# Tuning a minibinder against a lungfish peptidoglycan-recognition protein

The target is peptidoglycan-recognition protein SC2-like from Protopterus annectens, and the binder has 63 residues. All structures and binding effects here are model predictions, not experimental findings.

Target sequence: MANEKKLFLNLVVLQHMHRNRLPDVELQSCPTIRSCSEWGAHRPRCTNHLSTPVTYAVIHHTAGSPCSTRSSCISEVKSIPNYHMDHNGWCDIGYSFLTGGDGHIYEGVGWDRRGAHAKNYNRVSYGISFIGNFMKTTPTTSAQNAAKSLIACAWSKNKLKSNYILKGHRQLGSTIHYMGSSKNGLTIN

Starting binder: MDDDYKREFFIFFKTPDGKKFVFTVDAYRNPDDPDSFDDVISLARFLAEEFGFTGYNVEEIVF

Backbone model:
């Protein structure tokens, strides 16, 4: 959005919200996704089509080492297809996309190919994985913002259904527990 | 600004021709009702009227 349109939007927001603080309102665009060719992806053994839009965005972590630089994140992302394909015998990397502590988004199977990340959900979801082990800690702010930007992009591109559901991987097993979104909106129309 | 008061919201908009747009809003907690985001919902309604959107949804995405 041009600077003049952003300023106008912010002034309208300020007048409407009746607050002393200037809110920061931004139109979201799709973030840059580091392609498989850019990070040197393992060639897929086979591919399966994913019918979009999908119902779920499922959040994972790789449970391996975290990364905070482009080179370390690429190294970690490369190791995942080697494990999934060479050790497990799967067609490709299991995740649709990954986010690293460097704030970048790495293409896994991408938008239009089926992942292998969540039993019974691979046909109806995207798997978005934080690079690292987050059993006791949270991903970096940069990694979280990248994942949020990716979800917003997926929604706007009709890759996610308008009423998509955000889930953590554990929530798919036996008890549904949201990893976090809260709503208090009325849908106009 | 105290970061404990600041929240980031996503407003998911639809247009009459079926296009979809997402805005982010940084909003501050109401000290009297810190879990409320009614002013973000009021803003979403106002923006929908100003830009002719047919629907909106306000979400806070938390991992």
């Amino acid at each position: 959005m041009a600077n003049e349109k952003k300023l106008f939007l912010n002034l309208v927001v300020l007048q409407h919200m009746h607050r002393n603080r200037l809110p920061d309102v931004e139109l979201q665009s799709c973030p840059t996704i580091r392609s498989c060719s850019e990070w040197g992806a393992h060639r897929p053994r086979c591919t399966n089509h994913l019918s979009t839009p999908v119902t779920y965005a499922v959040i994972h972590h790789t449970a391996g080492s975290p990364c905070s630089t482009r080179s370390s994140c690429i190294s970690e992302v490369k190791s995942i297809p080697n494990y999934h394909m060479d050790h497990n015998g799967w067609c490709d990397i299991g995740y649709s996309f990954l986010t690293g502590g460097d704030g970048h988004i790495y293409e896994g199977v991408g938008w239009d190919r089926r992942g292998a990340h969540a039993k019974n959900y691979n046909r109806v979801s995207y798997g978005i994985s934080f690079i690292g082990n987050f059993m006791k800690t949270t991903p970096t702010t940069s990694a979280q913002n990248a994942a949020k930007s990716l979800i917003a992009c997926a929604w706007s591109k009709n890759k996610l259904k308008s009423n998509y559901i955000l889930k953590g991987h554990r929530q798919l097993g036996s008890t549904i527990h949201y990893m976090g979104s809260s709503k208090n909106g009325l849908t106009i129309n | 600004m105290d970061d404990d008061y600041k929240r980031e919201f996503f407003i998911f908009f639809k247009t009459p021709d079926g296009k979809k747009f997402v805005f982010t809003v940084d909003a501050y907690r109401n000290p009297d009702d810190p879990d409320s985001f009614d002013d973000v919902i009021s803003l979403a309604r106002f923006l929908a009227e100003e830009f002719g959107f047919t629907g909106y949804n306000v979400e806070e995405i938390v991992f």

The binder's second strand pairs, backbone to backbone, with target Asp24, Glu26 and Gln28. Its first strand lies against the target helix carrying Lys148 and Trp155, while its own helix meets the target's N-terminal region. At the binder's tail, Phe63 nestles among target Ile59, Phe130, Gln144, Ala147, Lys148 and Ile151.

This design is the first lead. Every substitution is in the binder, and target residues are always marked as such.

## Lysine in place of Gly55, arginine in place of Phe63

Gly55 has no lasting target contact, while Phe63 fills that largely nonpolar pocket. The predicted outcome is a large loss of binding. The variant has no reliable placement on the target. Burying a charge in the pocket is a plausible cause, though losing glycine's flexibility could also matter.

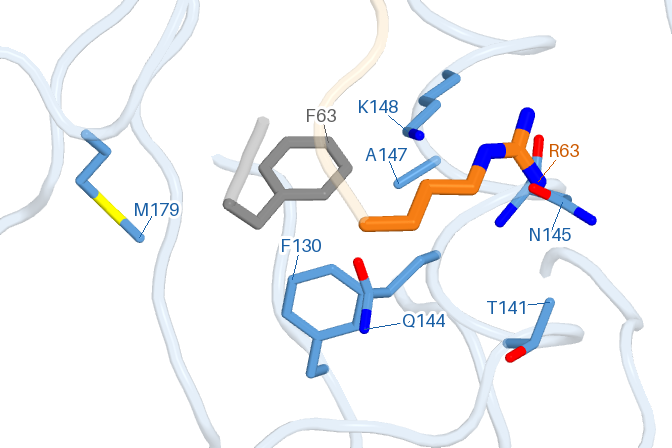
Arginine (orange) in place of Phe63 (gray), overlaid on the starting pose, with target residues including Phe130, Gln144 and Lys148 in blue. Throughout, dashed lines are the polar contacts of just the one model drawn; only those that persist from model to model count as bonds in the text.

## Lysine in place of Phe12 and Ala48, glutamine in place of Glu59

Phe12 rests on target Trp155, Glu59 hydrogen-bonds to target Tyr164, and Ala48 has no steady partner. On a quick pass, this set seems to help predicted binding, and it becomes the current lead.

The binder shifts. Lys12 still lies on target Trp155, Lys48 grazes target Ile188, and Gln59 adds packing to its bond with target Tyr164. Phe10 also reaches target Ile151. Lysine can pair favorably with an aromatic ring, but no single substitution can claim the gain.

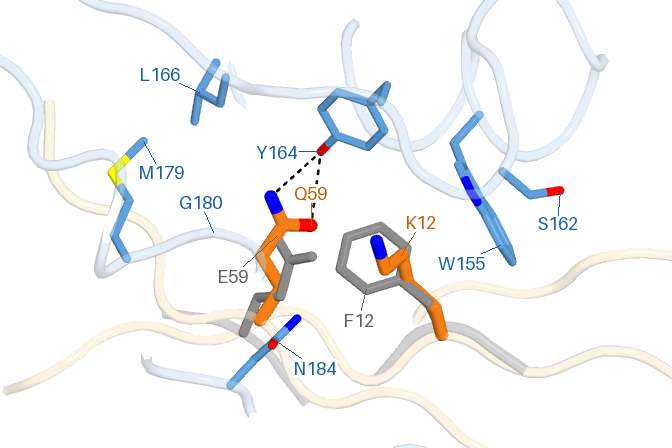
Glutamine in place of Glu59 and lysine in place of Phe12, with target Trp155 and Tyr164.

## Glutamate in place of Phe10, isoleucine in place of Asp26, tryptophan in place of Val62

Phe10 covers target Lys148, Ile151 and Ala152. Asp26 touches target Pro23 and pairs with the backbone of the like-charged target Asp24, while Val62 brushes target Met179.

In a word, the prediction is worse, and by a wide margin. No dependable pose emerges, perhaps because glutamate suits Phe10's greasy patch poorly.

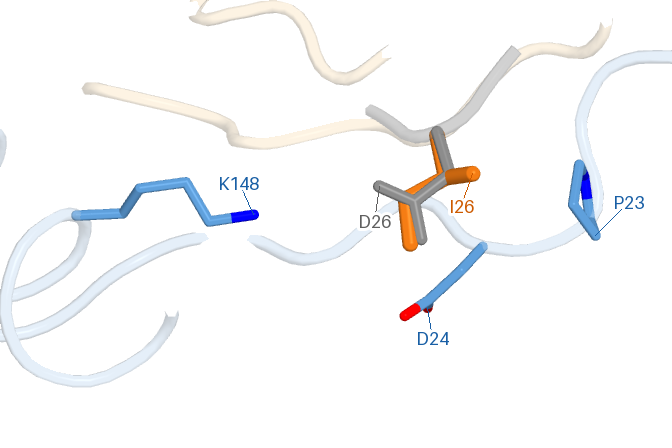
Isoleucine in place of Asp26, overlaid on the lead's pose beside target Pro23 and Asp24.

## Arginine in place of Lys20, leucine in place of Thr24

Lys20 lies against target Trp155 and Ser156 and hydrogen-bonds to target Asn158 and Ser162. Thr24 bonds to target Glu26 and Gln28. For this pair, predicted binding is steady, so the lead stays.

Arg20 trades the bond to target Ser162 for bonds to the target backbone. Leu24 keeps the strand pairing and reaches target Lys148, but lacks threonine's side-chain bonds. Gains and losses may cancel.

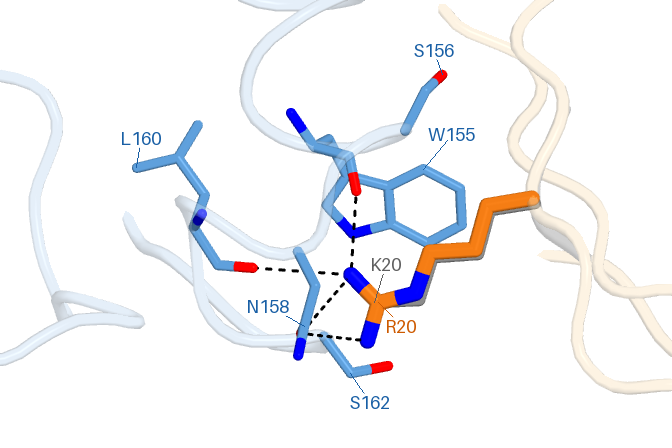
Arginine in place of Lys20, with target Trp155, Asn158 and Ser162.

## Tyrosine in place of Phe10, proline in place of Val40 and Glu50

Phe10 sits on the target helix around Ile151. Val40 grazes target Leu22, and Glu50 has no steady partner. These substitutions appear to impair modelled binding severely, leaving no trustworthy pose. Two prolines probably disrupt the binder's helix, which obscures any effect of the tyrosine.

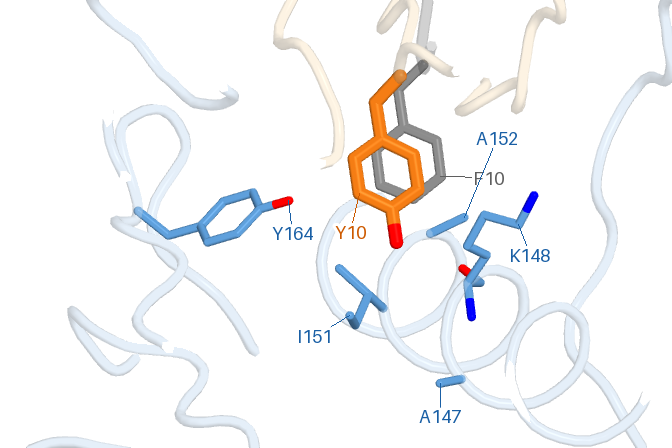
Tyrosine in place of Phe10, overlaid on the lead's pose near target Lys148, Ile151 and Ala152.

## Phenylalanine in place of Leu43, methionine in place of Phe46, arginine in place of Phe51

Leu43 touches target Leu14, Leu22 and Val25, Phe46 meets target Leu14, and Phe51 meets target Leu7. With these substitutions applied, binding is expected to go down.

Phe43 keeps only target Val25, Met46 has no stable contact, and Arg51 stays on target Leu7. Thinner hydrophobic packing likely outweighs new hydrogen bonds from the binder's third strand.

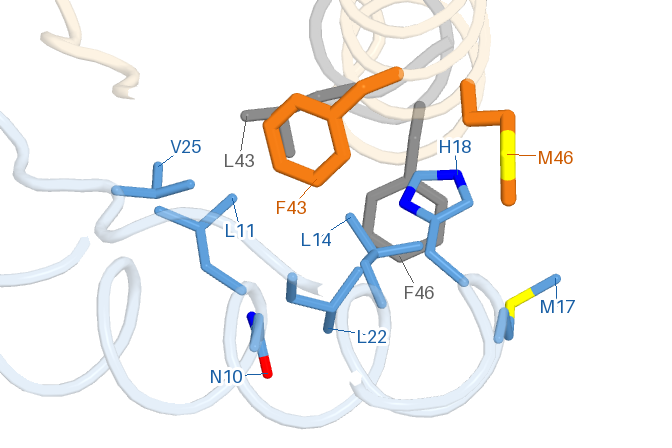
Phenylalanine in place of Leu43 and methionine in place of Phe46, with target Leu14, Leu22 and Val25.

## Alanine in place of Phe13, phenylalanine in place of Tyr56

Phe13 only skims target Trp155. Tyr56 lies against target Leu186 and Ile188, pairing with the latter's backbone. The computed outcome is a loss of binding.

Ala13 still skims the target, and Phe56 keeps target Ile188 but loses target Leu186. Lys20 and Thr24 give up some hydrogen bonding. Phe13 may support the binder's own fold, a job alanine would do poorly.

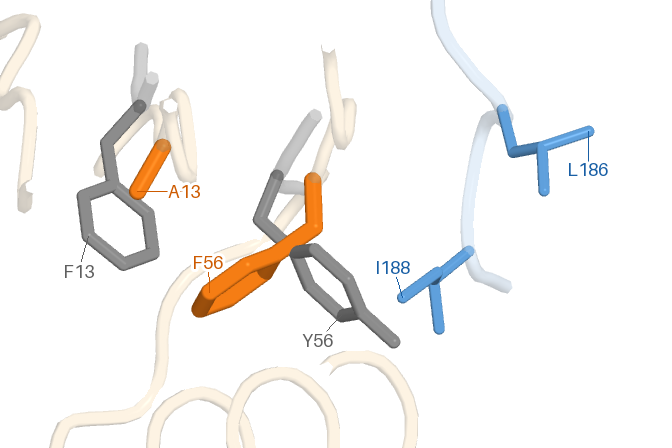
Phenylalanine in place of Tyr56 and alanine in place of Phe13, with target Leu186 and Ile188.

## Methionine in place of Phe13, arginine in place of Lys20, tyrosine in place of Phe63

Phe13 grazes target Trp155, Lys20 leans on that same ring, and Phe63 occupies its pocket. At a glance, the trio seems to hurt predicted binding.

Met13 and Arg20 keep similar neighbors, but Tyr63 exchanges its pocket packing for a hydrogen bond to target Lys148. Since Arg20 is tolerated in an earlier variant, suspicion falls on tyrosine's polar hydroxyl and possibly on losing Phe13.

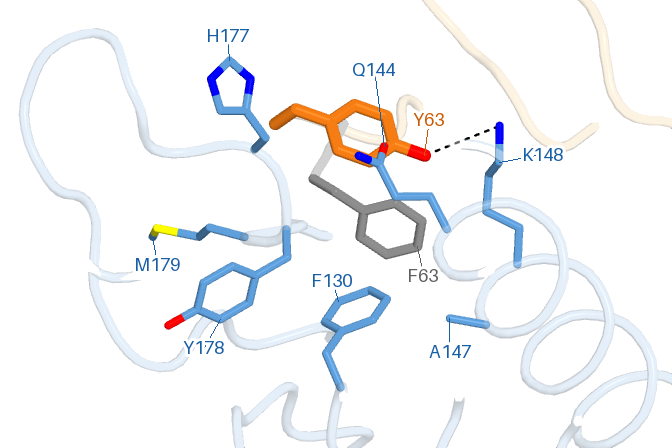
Tyrosine in place of Phe63, with target Phe130, Gln144 and Lys148.

## Aspartate in place of Glu8, serine in place of Asp26

Glu8 forms a salt bridge with target Lys148, and Asp26 holds its negative charge close to target Asp24. If I had to sum up the prediction in a word, it'd be better. This variant becomes the current lead.

Asp8 keeps the bridge and adds packing against target Lys148. Ser26 preserves the backbone pairing without the charge repulsion. Either change, or both, could explain the gain.

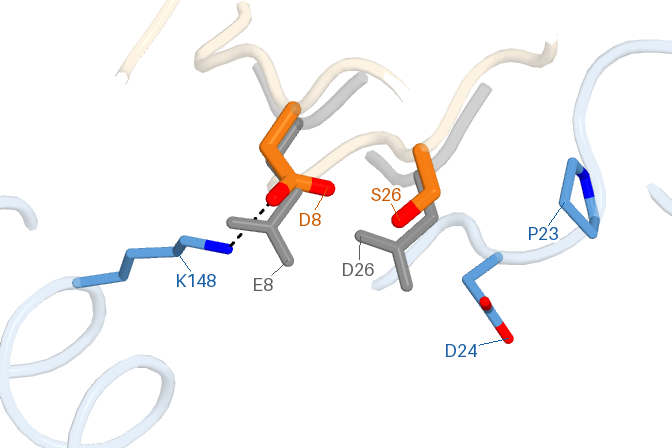
Serine in place of Asp26 and aspartate in place of Glu8, with target Pro23, Asp24 and Lys148.

## Leucine in place of Phe13, glutamate in place of Asp39, tyrosine in place of Phe51

Phe13 brushes target Trp155. Asp39 touches target Leu22 and forms a salt bridge with target Arg21, while Phe51 meets target Leu7 and Asn10. For this variant, predicted binding is lower.

The binder shifts, Glu39 disengages, and Tyr51 keeps only target Leu7. Leu13 remains peripheral. Tyr28 also loses its backbone pairing with target Arg21, suggesting a loosened grip around that residue.

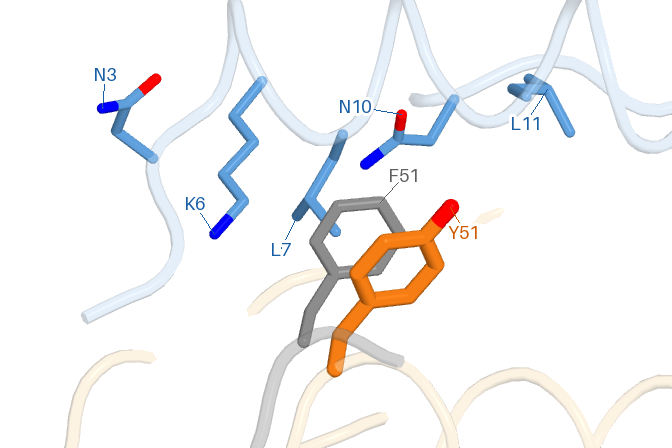
Tyrosine in place of Phe51, with target Leu7 and Asn10.

## Methionine in place of Phe10, leucine in place of Phe21, isoleucine in place of Phe46

Phe10 spans target Lys148, Ile151 and Ala152, Phe21 touches target Leu27, and Phe46 touches target Leu14. Replacing these rings appears to impair computed binding.

In a shifted pose, Met10 retains only target Ala152, Leu21 keeps its partner, and Ile46 moves to target His16. Asp8 loses its salt bridge. The replacements are all hydrophobic, so shape probably matters too.

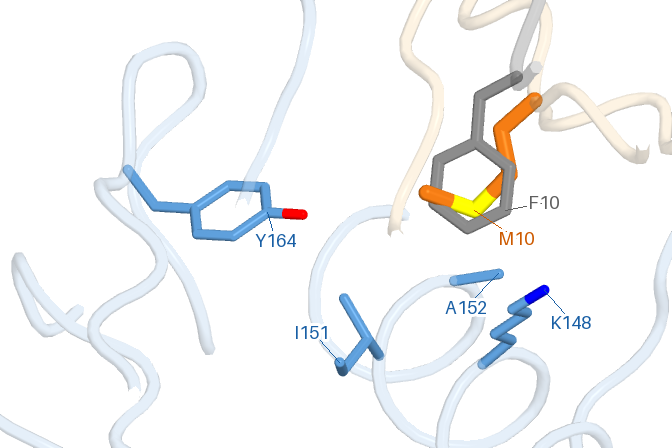
Methionine in place of Phe10, with target Lys148, Ile151 and Ala152.

## Phenylalanine in place of Tyr56, leucine in place of Phe63

Tyr56 pairs with target Ile188, and Phe63 sits in the pocket. With both substitutions applied, binding is expected to stay flat, and the lead is unchanged.

Phe56 keeps tyrosine's contacts, which points toward Ala13 as the cause of the earlier loss involving Phe56. Leu63 gives up target Ala147 and Ile151 but still reaches target Ile59 and Phe130, apparently enough for this pocket.

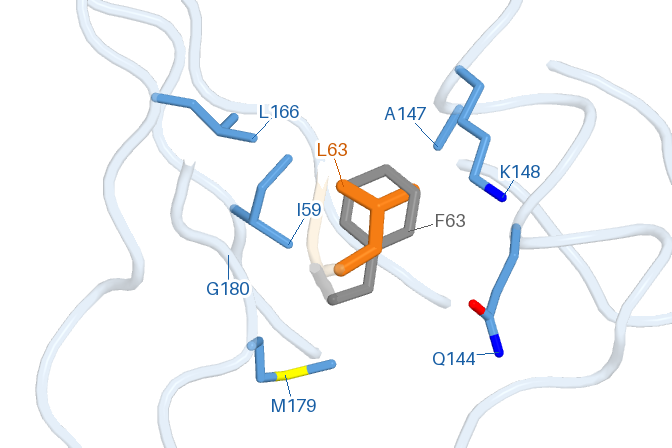
Leucine in place of Phe63, with target Ile59, Gln144 and Lys148.

## Tyrosine in place of Leu43 and Phe63

Leu43 sits among target Leu14, Leu22 and Val25, and Phe63 beside target Ile59 and Phe130. The predicted outcome is a large loss of binding, with no convincing pose. Both sites probably resist a buried hydroxyl, and position 43 may also lack room for a ring.

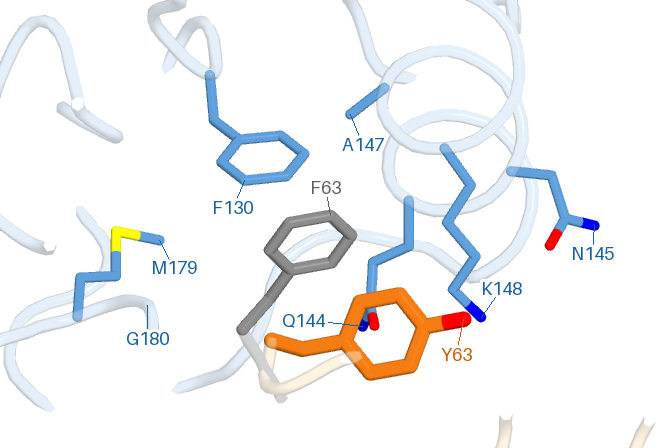
Tyrosine in place of Phe63, overlaid on the lead's pose near target Phe130, Gln144 and Lys148.

## Lysine in place of Leu43, histidine in place of Ile61

Leu43 engages the cluster around target Leu14, while Ile61 rests against target Lys148 and Leu166. On a quick pass, the pair seems to hurt predicted binding badly. The binder cannot be placed with confidence, plausibly because both substitutions put polar groups where hydrocarbon packs.

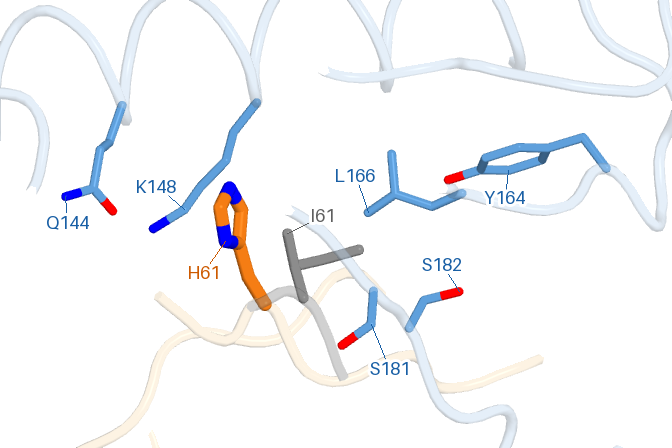
Histidine in place of Ile61, overlaid on the lead's pose near target Lys148 and Leu166.

## Tyrosine in place of Phe23, phenylalanine in place of Tyr56, leucine in place of Phe63

Phe23 contacts target Leu7, Leu11, Glu26 and Leu27. Tyr56 lies on target Ile188, and Phe63 fills the pocket. In a word, the prediction is neutral, and the lead stays.

Tyr23 loses target Leu7 and Leu11, Phe56 adds target Leu186, and Leu63 again holds part of the pocket. Since the variant with only Phe56 and Leu63 is also neutral, Tyr23 seems tolerated, though its contacts don't explain why.

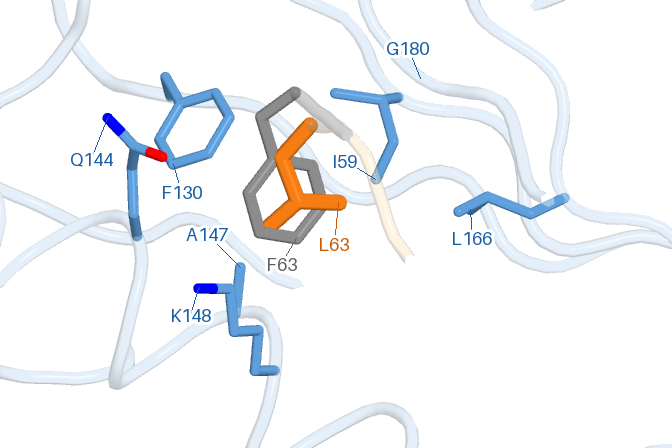
Leucine in place of Phe63, with target Ile59, Phe130 and Gln144.

## Glutamine in place of Tyr28, histidine in place of Arg29

Tyr28 lies across target Asn20, Arg21 and Pro23, and both binder residues bond through their backbones to target Arg21. For this pair, modelled binding is lower.

The pose moves, Gln28 only brushes target Arg21, and His29 has no steady contact. Asp39 and Leu43 both lose target Leu22, so the original pair may brace this end of the interface.

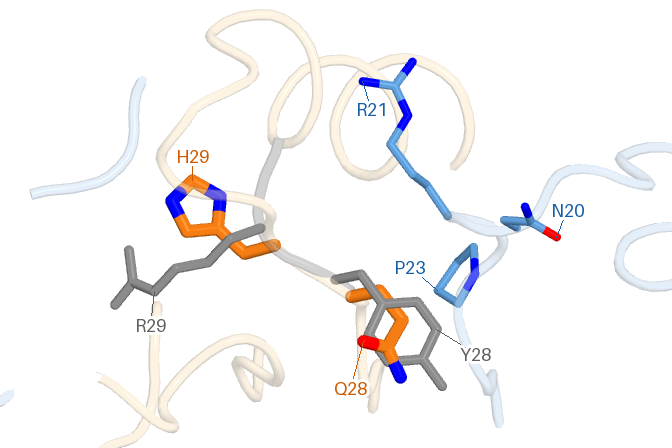
Glutamine in place of Tyr28 and histidine in place of Arg29, with target Asn20, Arg21 and Pro23.

## The final design and what the target wants

The best design carries Asp8, Lys12, Ser26, Lys48 and Gln59. Its interface is confidently modelled, and its predicted binding is far better than the starting design's.

Final binder: MDDDYKRDFFIKFKTPDGKKFVFTVSAYRNPDDPDSFDDVISLARFLKEEFGFTGYNVQEIVF

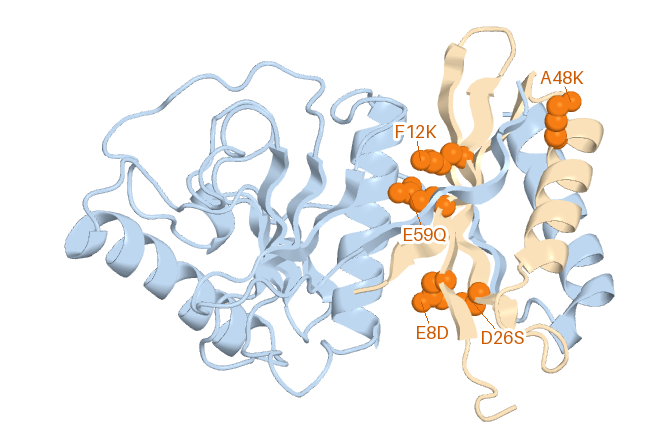
The final complex, with the target pale blue, the binder pale orange and side chains that differ from the start as orange spheres.

The predictions favor a binder that pairs its second strand with target Asp24 to Gln28 and its third with target Gly185 to Ile188. Around that frame they favor hydrophobic anchors: Phe10 on target Ile151 and Ala152, Leu43 and Phe46 on target Leu14, Phe51 on target Leu7, Ile61 on target Leu166, and phenylalanine or leucine at position 63 beside target Phe130.

Among polar positions, they favor Asp8 facing target Lys148, a small neutral Ser26 beside target Asp24, and Gln59 on target Tyr164. Tyr28 and Asp39 hold target Arg21, while Lys12 and a long basic side chain at position 20 suit target Trp155.

They disfavor charged or polar groups at the hydrophobic anchors, rings at position 43, prolines in the helix, and replacing Phe13 despite its slight contact. Because every variant combines substitutions, each single-position preference remains an inference.